An exposed tyrosine sits at one end of the modelled binding site on the transposase of transposon Tn554 from Staphylococcus aureus. From there, the site runs along a mostly helical surface that mixes charged and hydrophobic side chains.

Target sequence: MDKQVRNTTEIVRLAKQKSKKTREKVDKAISKFSIEGKVINFNSIAKEANVSKSWLYKEHDIRQRIESLRERQITANVVSKPKKSSRSEEILIKTLKRRVMELEKENKKLQNQIQKLYGDLYNKE

Starting design, a three-helix minibinder of 73 residues: SEEEEKMRLVAEGLRIIRENIRILEAMKENGVFDAELALELYAEGKRASDRAADPPVYDLMENLDNLIYELSQ

A model of the two together, with the target as the first chain:
């Protein structure tokens, strides 16, 4: 057997073993935090599992799992303790008015683009 | 092109999420919290992040998530 071929095969095997160990560390960190009720996000899991956030982003199934768990925690925490003051209504009204104006501007831009496209189609005929 | 569309989605995601962070920061600065608005800002940011599917947008989205968690304490 060619010595170079066996060396390449061993390198691939070691890389797969390292990737599997890294995944196992992340799975354990996620499970631990879920049971303990600790905050689950990319920063907290990366620190617990001793992995980079870049690695977590690249692993599609793990990224989606962390995002889903984080969403559940945010929703549960927010719904369980809603609190309002009279001042918050003024800020919300101002903020919502600004957002409506921005969305109306974007909608008008899109409508103009649609009109140009229809005009282009008509001129090609 | 696909590259131009990707760049557009990333720029759009960053813009949306930055704006939503500013709204949440205004809540923090004024000592107020609206759960319904916070969840709407989260959902909008999440959709923009999913469309962009790019690490800088994911990083910024995590900042939004952390701010909502902080405000809900």
């Amino acid at each position: 057997m060619d010595k170079q071929v066996r060396n390449t095969t061993e390198i691939v095997r070691l890389a797969k073993q390292k990737s599997k160990k890294t995944r196992e560390k992340v799975d354990k960190a996620i499970s631990k935090f879920s049971i303990e009720g600790k905050v689950i996000n990319f920063n907290s899991i990366a620190k617990e599992a001793n992995v980079s956030k870049s690695w977590l982003y690249k692993e599609h199934d793990i990224r989606q799992r962390i995002e889903s768990l984080r969403e559940r925690q945010i929703t549960a925490n927010v719904v369980s303790k809603p609190k309002k003051s009279s001042r918050s209504e003024e800020i919300l009204i101002k903020t919502l008015k600004r957002r409506v104006m921005e969305l109306e501007k974007e909608n008008k831009k899109l409508q103009n683009q649609i009109q140009k496209l229809y005009g282009d189609l008509y001129n090609k005929e | 092109s696909e590259e131009e569309e990707k760049m557009r989605l990333v720029a759009e995601g960053l813009r949306i999420i930055r704006e939503n962070i500013r709204i949440l920061e205004a809540m923090k600065e004024n000592g107020v919290f609206d759960a319904e608005l916070a969840l709407e800002l989260y959902a909008e940011g999440k959709r923009a992040s999913d469309r962009a599917a790019d690490p800088p947008v994911y990083d910024l989205m995590e900042n939004l998530d952390n701010l909502i968690y902080e405000l809900s304490q």

All structures and binding outcomes here were computed, and none was measured. Each round compared one replacement in the binder with the reference, meaning the best design up to that point.

## Round 1: position 46

The first replacement was lysine 46 to asparagine, in helix 2. The lysine lay against target Glu67 and formed a salt bridge with it. Think of this as a predicted downgrade to binding. The variant could not be placed reliably on the target, perhaps because a short, neutral amide cannot reproduce that charge pairing.

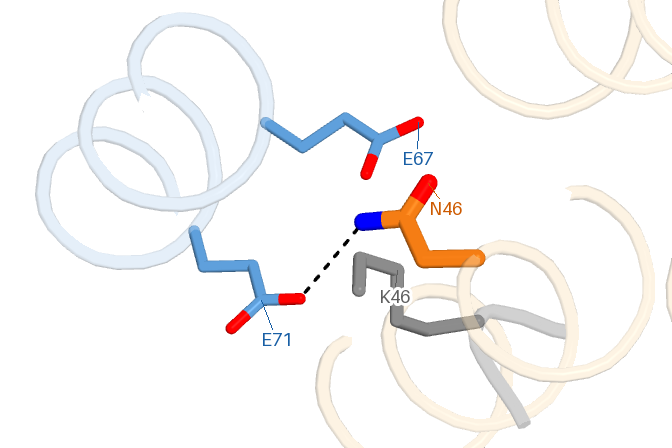
Lysine 46 to asparagine, with the old side chain in gray, the new one in orange, and target Glu67 and Glu71 in blue. Only one of the repeated predictions is pictured each time, with dashes for its possible hydrogen bonds; the discussion ignores those that don't recur across predictions.

## Round 2: position 19

Glutamate 19 to proline replaced a helix 1 residue that formed a salt bridge with target Arg99. The prediction classed this mutant as roughly affinity-neutral, and the reference stayed. The binder shifted, bringing Pro19 against target Glu104 and binder Met27 and Val32 against target Ile93. The new packing may have offset the contacts given up.

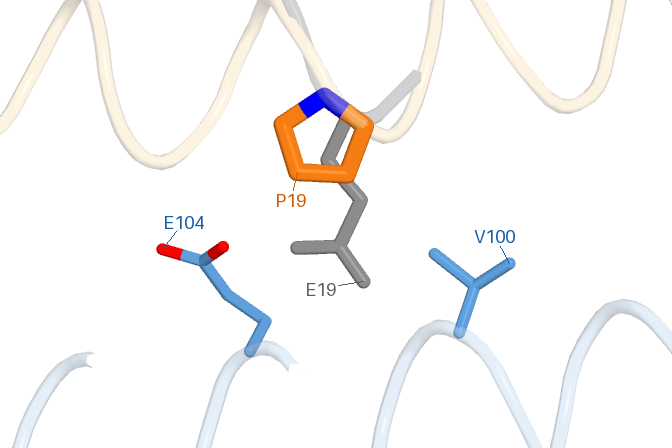
Glutamate 19 to proline near target Val100 and Glu104, with the old binder overlaid on the new pose.

## Round 3: position 68

Isoleucine 68 to proline altered a helix 3 residue that only grazed target Ile74 and Val78. Compared with the reference, it was predicted to reduce affinity sharply. No dependable binding arrangement emerged. Proline lacks the backbone hydrogen that helical bonding requires, so damage to the helix seemed likelier than any loss of direct contact.

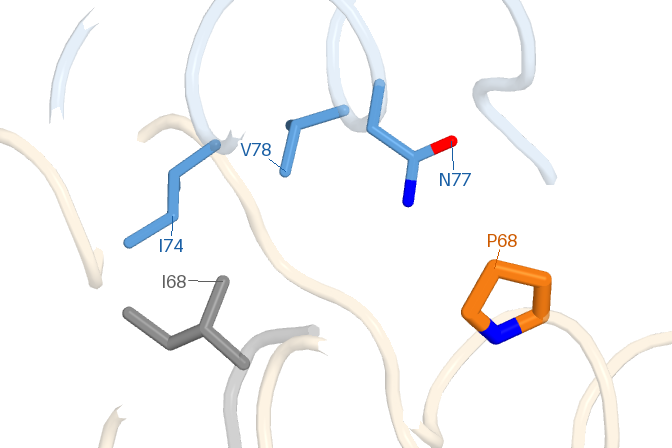
Isoleucine 68 to proline, overlaid on the earlier pose beside target Ile74, Asn77 and Val78.

## Round 4: position 33

Phenylalanine 33 to aspartate changed the loop after helix 1, where the ring rested on target Val78. This counted as a downgrade to modelled binding, and the variant's placement was uncertain. A small, charged group that prefers water was probably a poor partner for the valine.

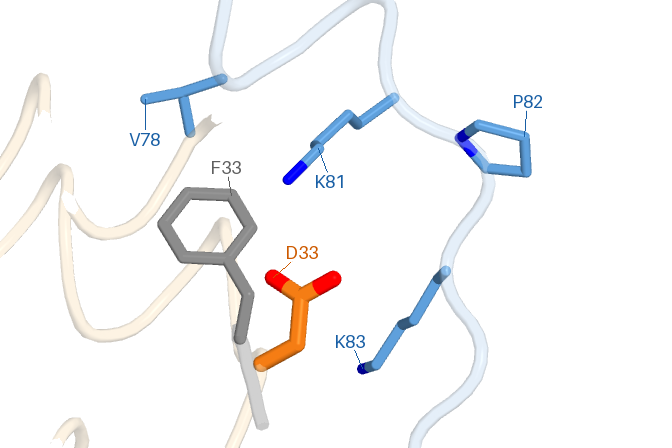
Phenylalanine 33 to aspartate, with target Val78, Lys81, Pro82 and Lys83.

## Round 5: position 62

Next came glutamate 62 to tyrosine, in helix 3. The glutamate nestled against target Asn41 and Phe42 and hydrogen-bonded to the backbone of Phe42 and Asn43. The mutant's computed classification was strongly affinity-reducing, with no trustworthy pose. A carboxylate is well suited to accepting bonds from neighboring backbone amides, a role the bulky phenol probably could not fill.

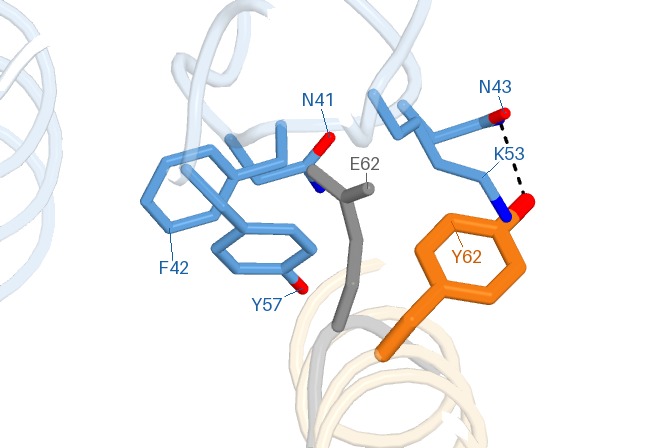
Glutamate 62 to tyrosine, with target Asn41, Phe42, Asn43, Lys53 and Tyr57.

## Round 6: position 20

Asparagine 20 to arginine changed a helix 1 residue with no consistent target contact. Against the reference, it was predicted to enhance affinity, and it was carried forward. The arginine found no lasting partner on the target either, and binder Leu37 lost its contact with target Leu92. The contacts did not explain the gain.

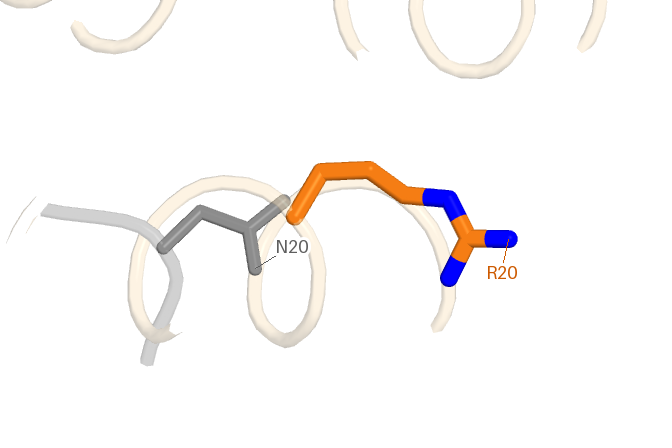
Asparagine 20 to arginine, with no target residue near enough to draw.

## Round 7: position 33

Phenylalanine 33 to lysine returned to the loop, whose ring now leaned on target Val78 and Lys81. Think of it as a large downgrade to predicted binding. No clear pose resulted. Lysine may have been repelled by target Lys81, but since both charges fared badly here, losing the hydrophobic ring was the simpler shared explanation.

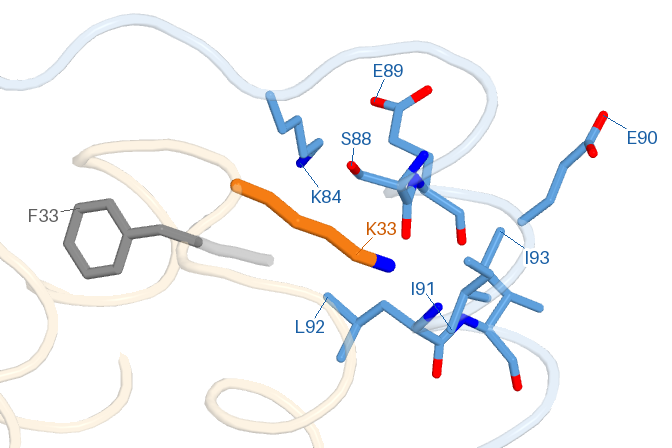
Phenylalanine 33 to lysine, overlaid on the earlier pose, with target Lys84 and Ser88 through Ile93.

## Round 8: position 62

Glutamate 62 to aspartate shortened the side chain that bonded to the backbone of target Phe42 and Asn43. The prediction classed this mutant as strongly affinity-reducing, and its position on the target was unresolved. Because the charge was unchanged, the result suggested that reach mattered, down to a single methylene group.

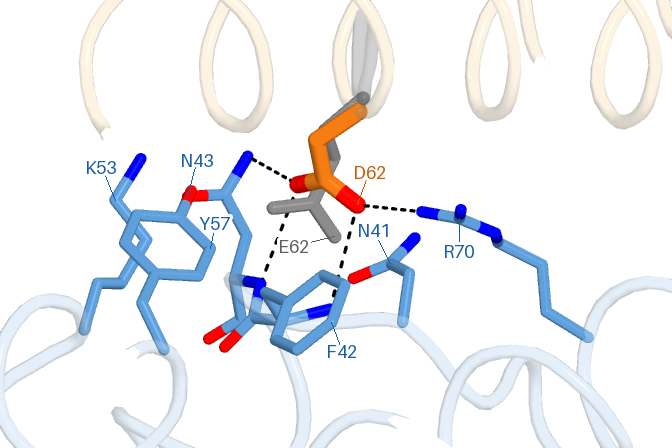
Glutamate 62 to aspartate, with target residues including Asn41, Phe42, Asn43 and Arg70.

## Round 9: position 62

Glutamate 62 to tryptophan replaced the same backbone-bonding residue beside target Asn41 and Phe42. Relative to the reference, it was predicted to reduce affinity greatly. Again, no convincing complex formed. Together, the replacements here implied a need for both glutamate's carboxylate and its length.

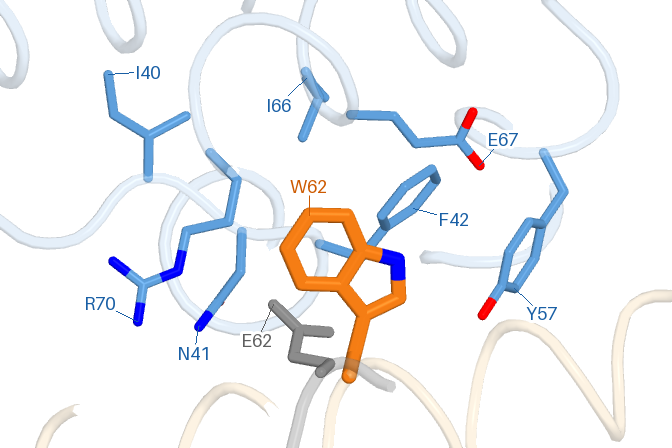
Glutamate 62 to tryptophan, with target residues including Asn41, Phe42, Tyr57 and Arg70.

## Round 10: position 55

Proline 55 to isoleucine altered a residue early in helix 3 that sat against the target's exposed Tyr57. It amounted to a downgrade in expected binding. Isoleucine still touched the tyrosine, but the binder moved, losing the hydrogen bonds from its Tyr58 to target Arg63 and from its Asp59 to target Tyr57. Proline's rigidity may have kept those neighbors aligned.

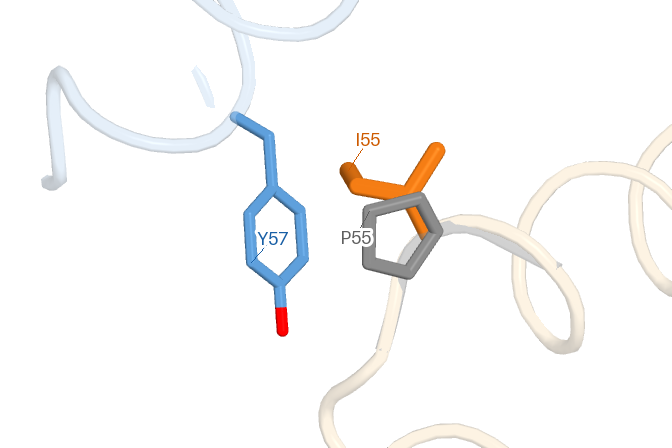
Proline 55 to isoleucine beside target Tyr57, with the old binder overlaid on the new pose.

## Round 11: position 69

Tyrosine 69 to methionine replaced a helix 3 ring that contacted target Val39 and Asn77. The mutant's computed classification was affinity-enhancing, and it became the reference, retaining Arg20. Methionine lay against target Ile74 and Asn77. The pose shifted, bringing binder Ile23 to target Val100 and binder Asp34 to target Ile93, although binder Lys46 lost its salt bridge. A flexible hydrophobic chain may have let the surfaces fit more closely.

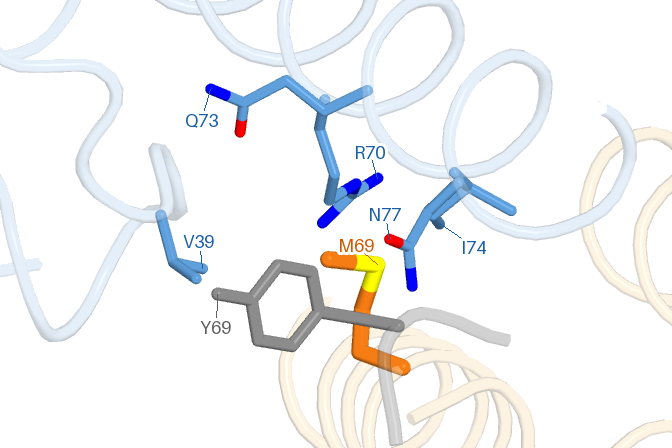
Tyrosine 69 to methionine, with target Val39, Arg70, Gln73, Ile74 and Asn77.

## Round 12: position 65

Aspartate 65 to serine changed a helix 3 residue that touched target Arg70 and Ile74, forming a salt bridge with the arginine. Compared with the reference, it was predicted to enhance affinity, and it was kept. Serine stayed against Arg70 and hydrogen-bonded to it, while binder Asn30 met target Leu92. A smaller polar group may have fitted better here, with less cost for shedding water.

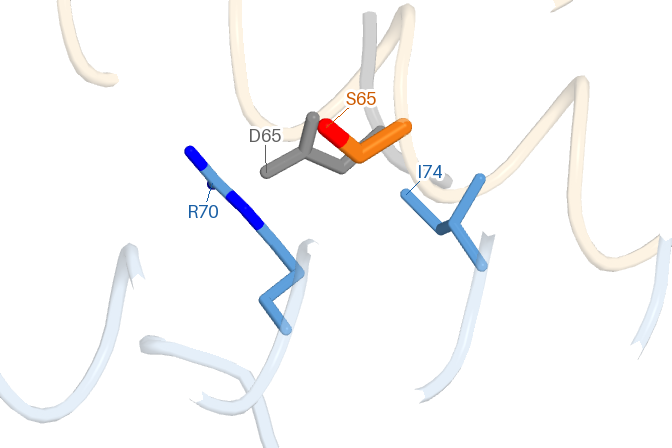
Aspartate 65 to serine, with target Arg70 and Ile74.

## Round 13: position 26

Alanine 26 to arginine lengthened a helix 1 side chain that just brushed target Leu96. Think of this as a predicted upgrade to binding, and it joined the reference. Arginine settled against Leu96, and binder Glu44 gained contact with target Glu104. Although arginine is charged at its tip, its hydrocarbon stem probably covered the leucine better than alanine could.

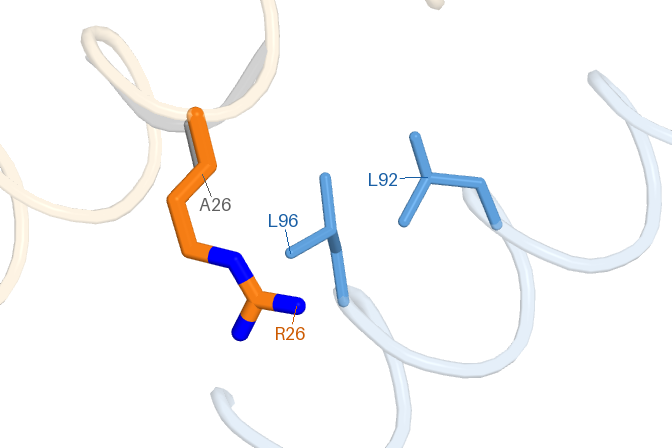
Alanine 26 to arginine, with target Leu92 and Leu96.

## Round 14: position 59

Aspartate 59 to tyrosine replaced a helix 3 residue that formed a salt bridge with target Lys53 and both touched and hydrogen-bonded to target Tyr57. The mutant was classed as about affinity-neutral in the prediction and was not adopted. Tyrosine only skimmed those partners, and packing was lost between binder Leu41 and target Val100, and between binder Glu62 and target Asn43. Why these losses cost so little was unclear.

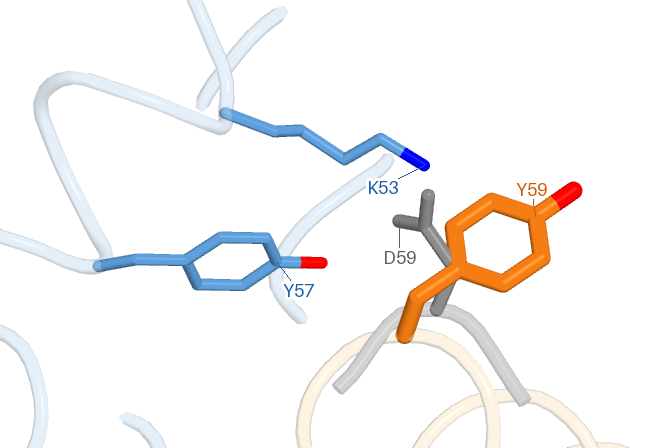
Aspartate 59 to tyrosine, with target Lys53 and Tyr57.

## Round 15: position 66

Asparagine 66 to histidine changed a helix 3 residue hydrogen-bonded to target Asn41. Against the reference, it was predicted to roughly preserve affinity, and the reference stood. Histidine made no persistent target contact, suggesting that the original bond contributed little.

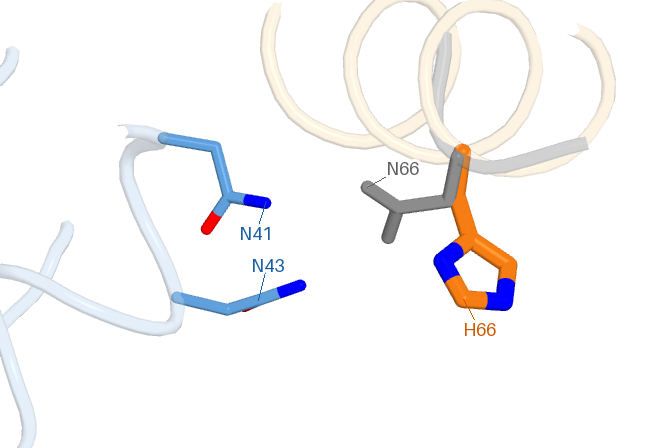
Asparagine 66 to histidine, with target Asn41 and Asn43.

## Round 16: position 66

Asparagine 66 to aspartate put a similarly sized acid in place of the amide bonded to target Asn41. This was an essentially neutral replacement for modelled binding and was not kept. Aspartate bonded to target Asn41 and Asn43, while binder Leu41 lost contact with target Val100. As with histidine, bonding here seemed to matter little, perhaps because water could serve those asparagines equally well.

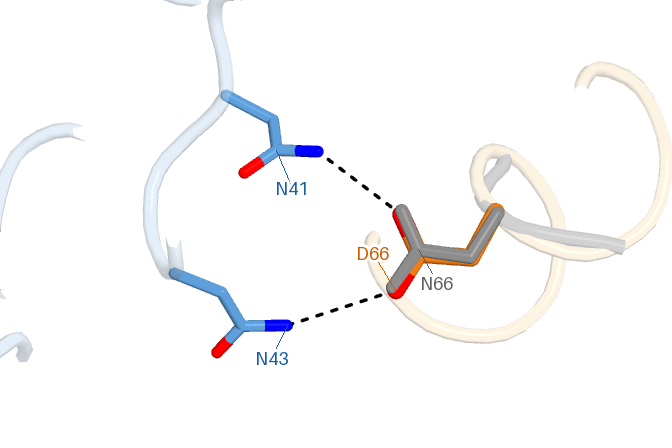
Asparagine 66 to aspartate, with target Asn41 and Asn43.

## The resulting design and the target's preferences

The best design combined asparagine 20 to arginine, alanine 26 to arginine, aspartate 65 to serine and tyrosine 69 to methionine. Its predicted binding ranked far above that of the start, and its interface was modelled with confidence.

Final sequence: SEEEEKMRLVAEGLRIIRERIRILERMKENGVFDAELALELYAEGKRASDRAADPPVYDLMENLSNLIMELSQ

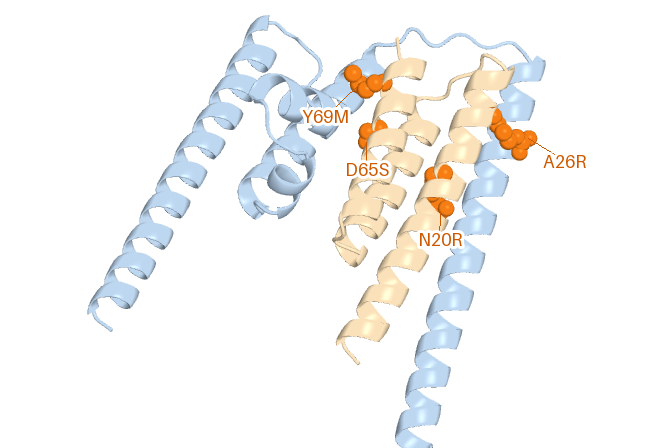
The final complex, with the target in pale blue, the binder in pale orange, and side chains that differ from the start as orange spheres.

The predictions favored keeping several binder anchors: Glu62 reaching the backbone of target Phe42 and Asn43, the hydrophobic ring of Phe33 on target Val78 and Lys81, and rigid Pro55 against target Tyr57. They also preferred a long, positive Lys46, whose salt bridge with target Glu67 was present again in the final complex.

Around those anchors, they favored flexible, hydrophobic Met69 by target Ile74, small, polar Ser65 by target Arg70, and long Arg26 over target Leu96. Binder Arg20 was preferred for no evident contact reason, and positions 59 and 66 tolerated the replacements tried. The changes to avoid, by these predictions, were a charge at binder position 33, a shorter or aromatic residue at 62, and a proline within helix 3 at 68.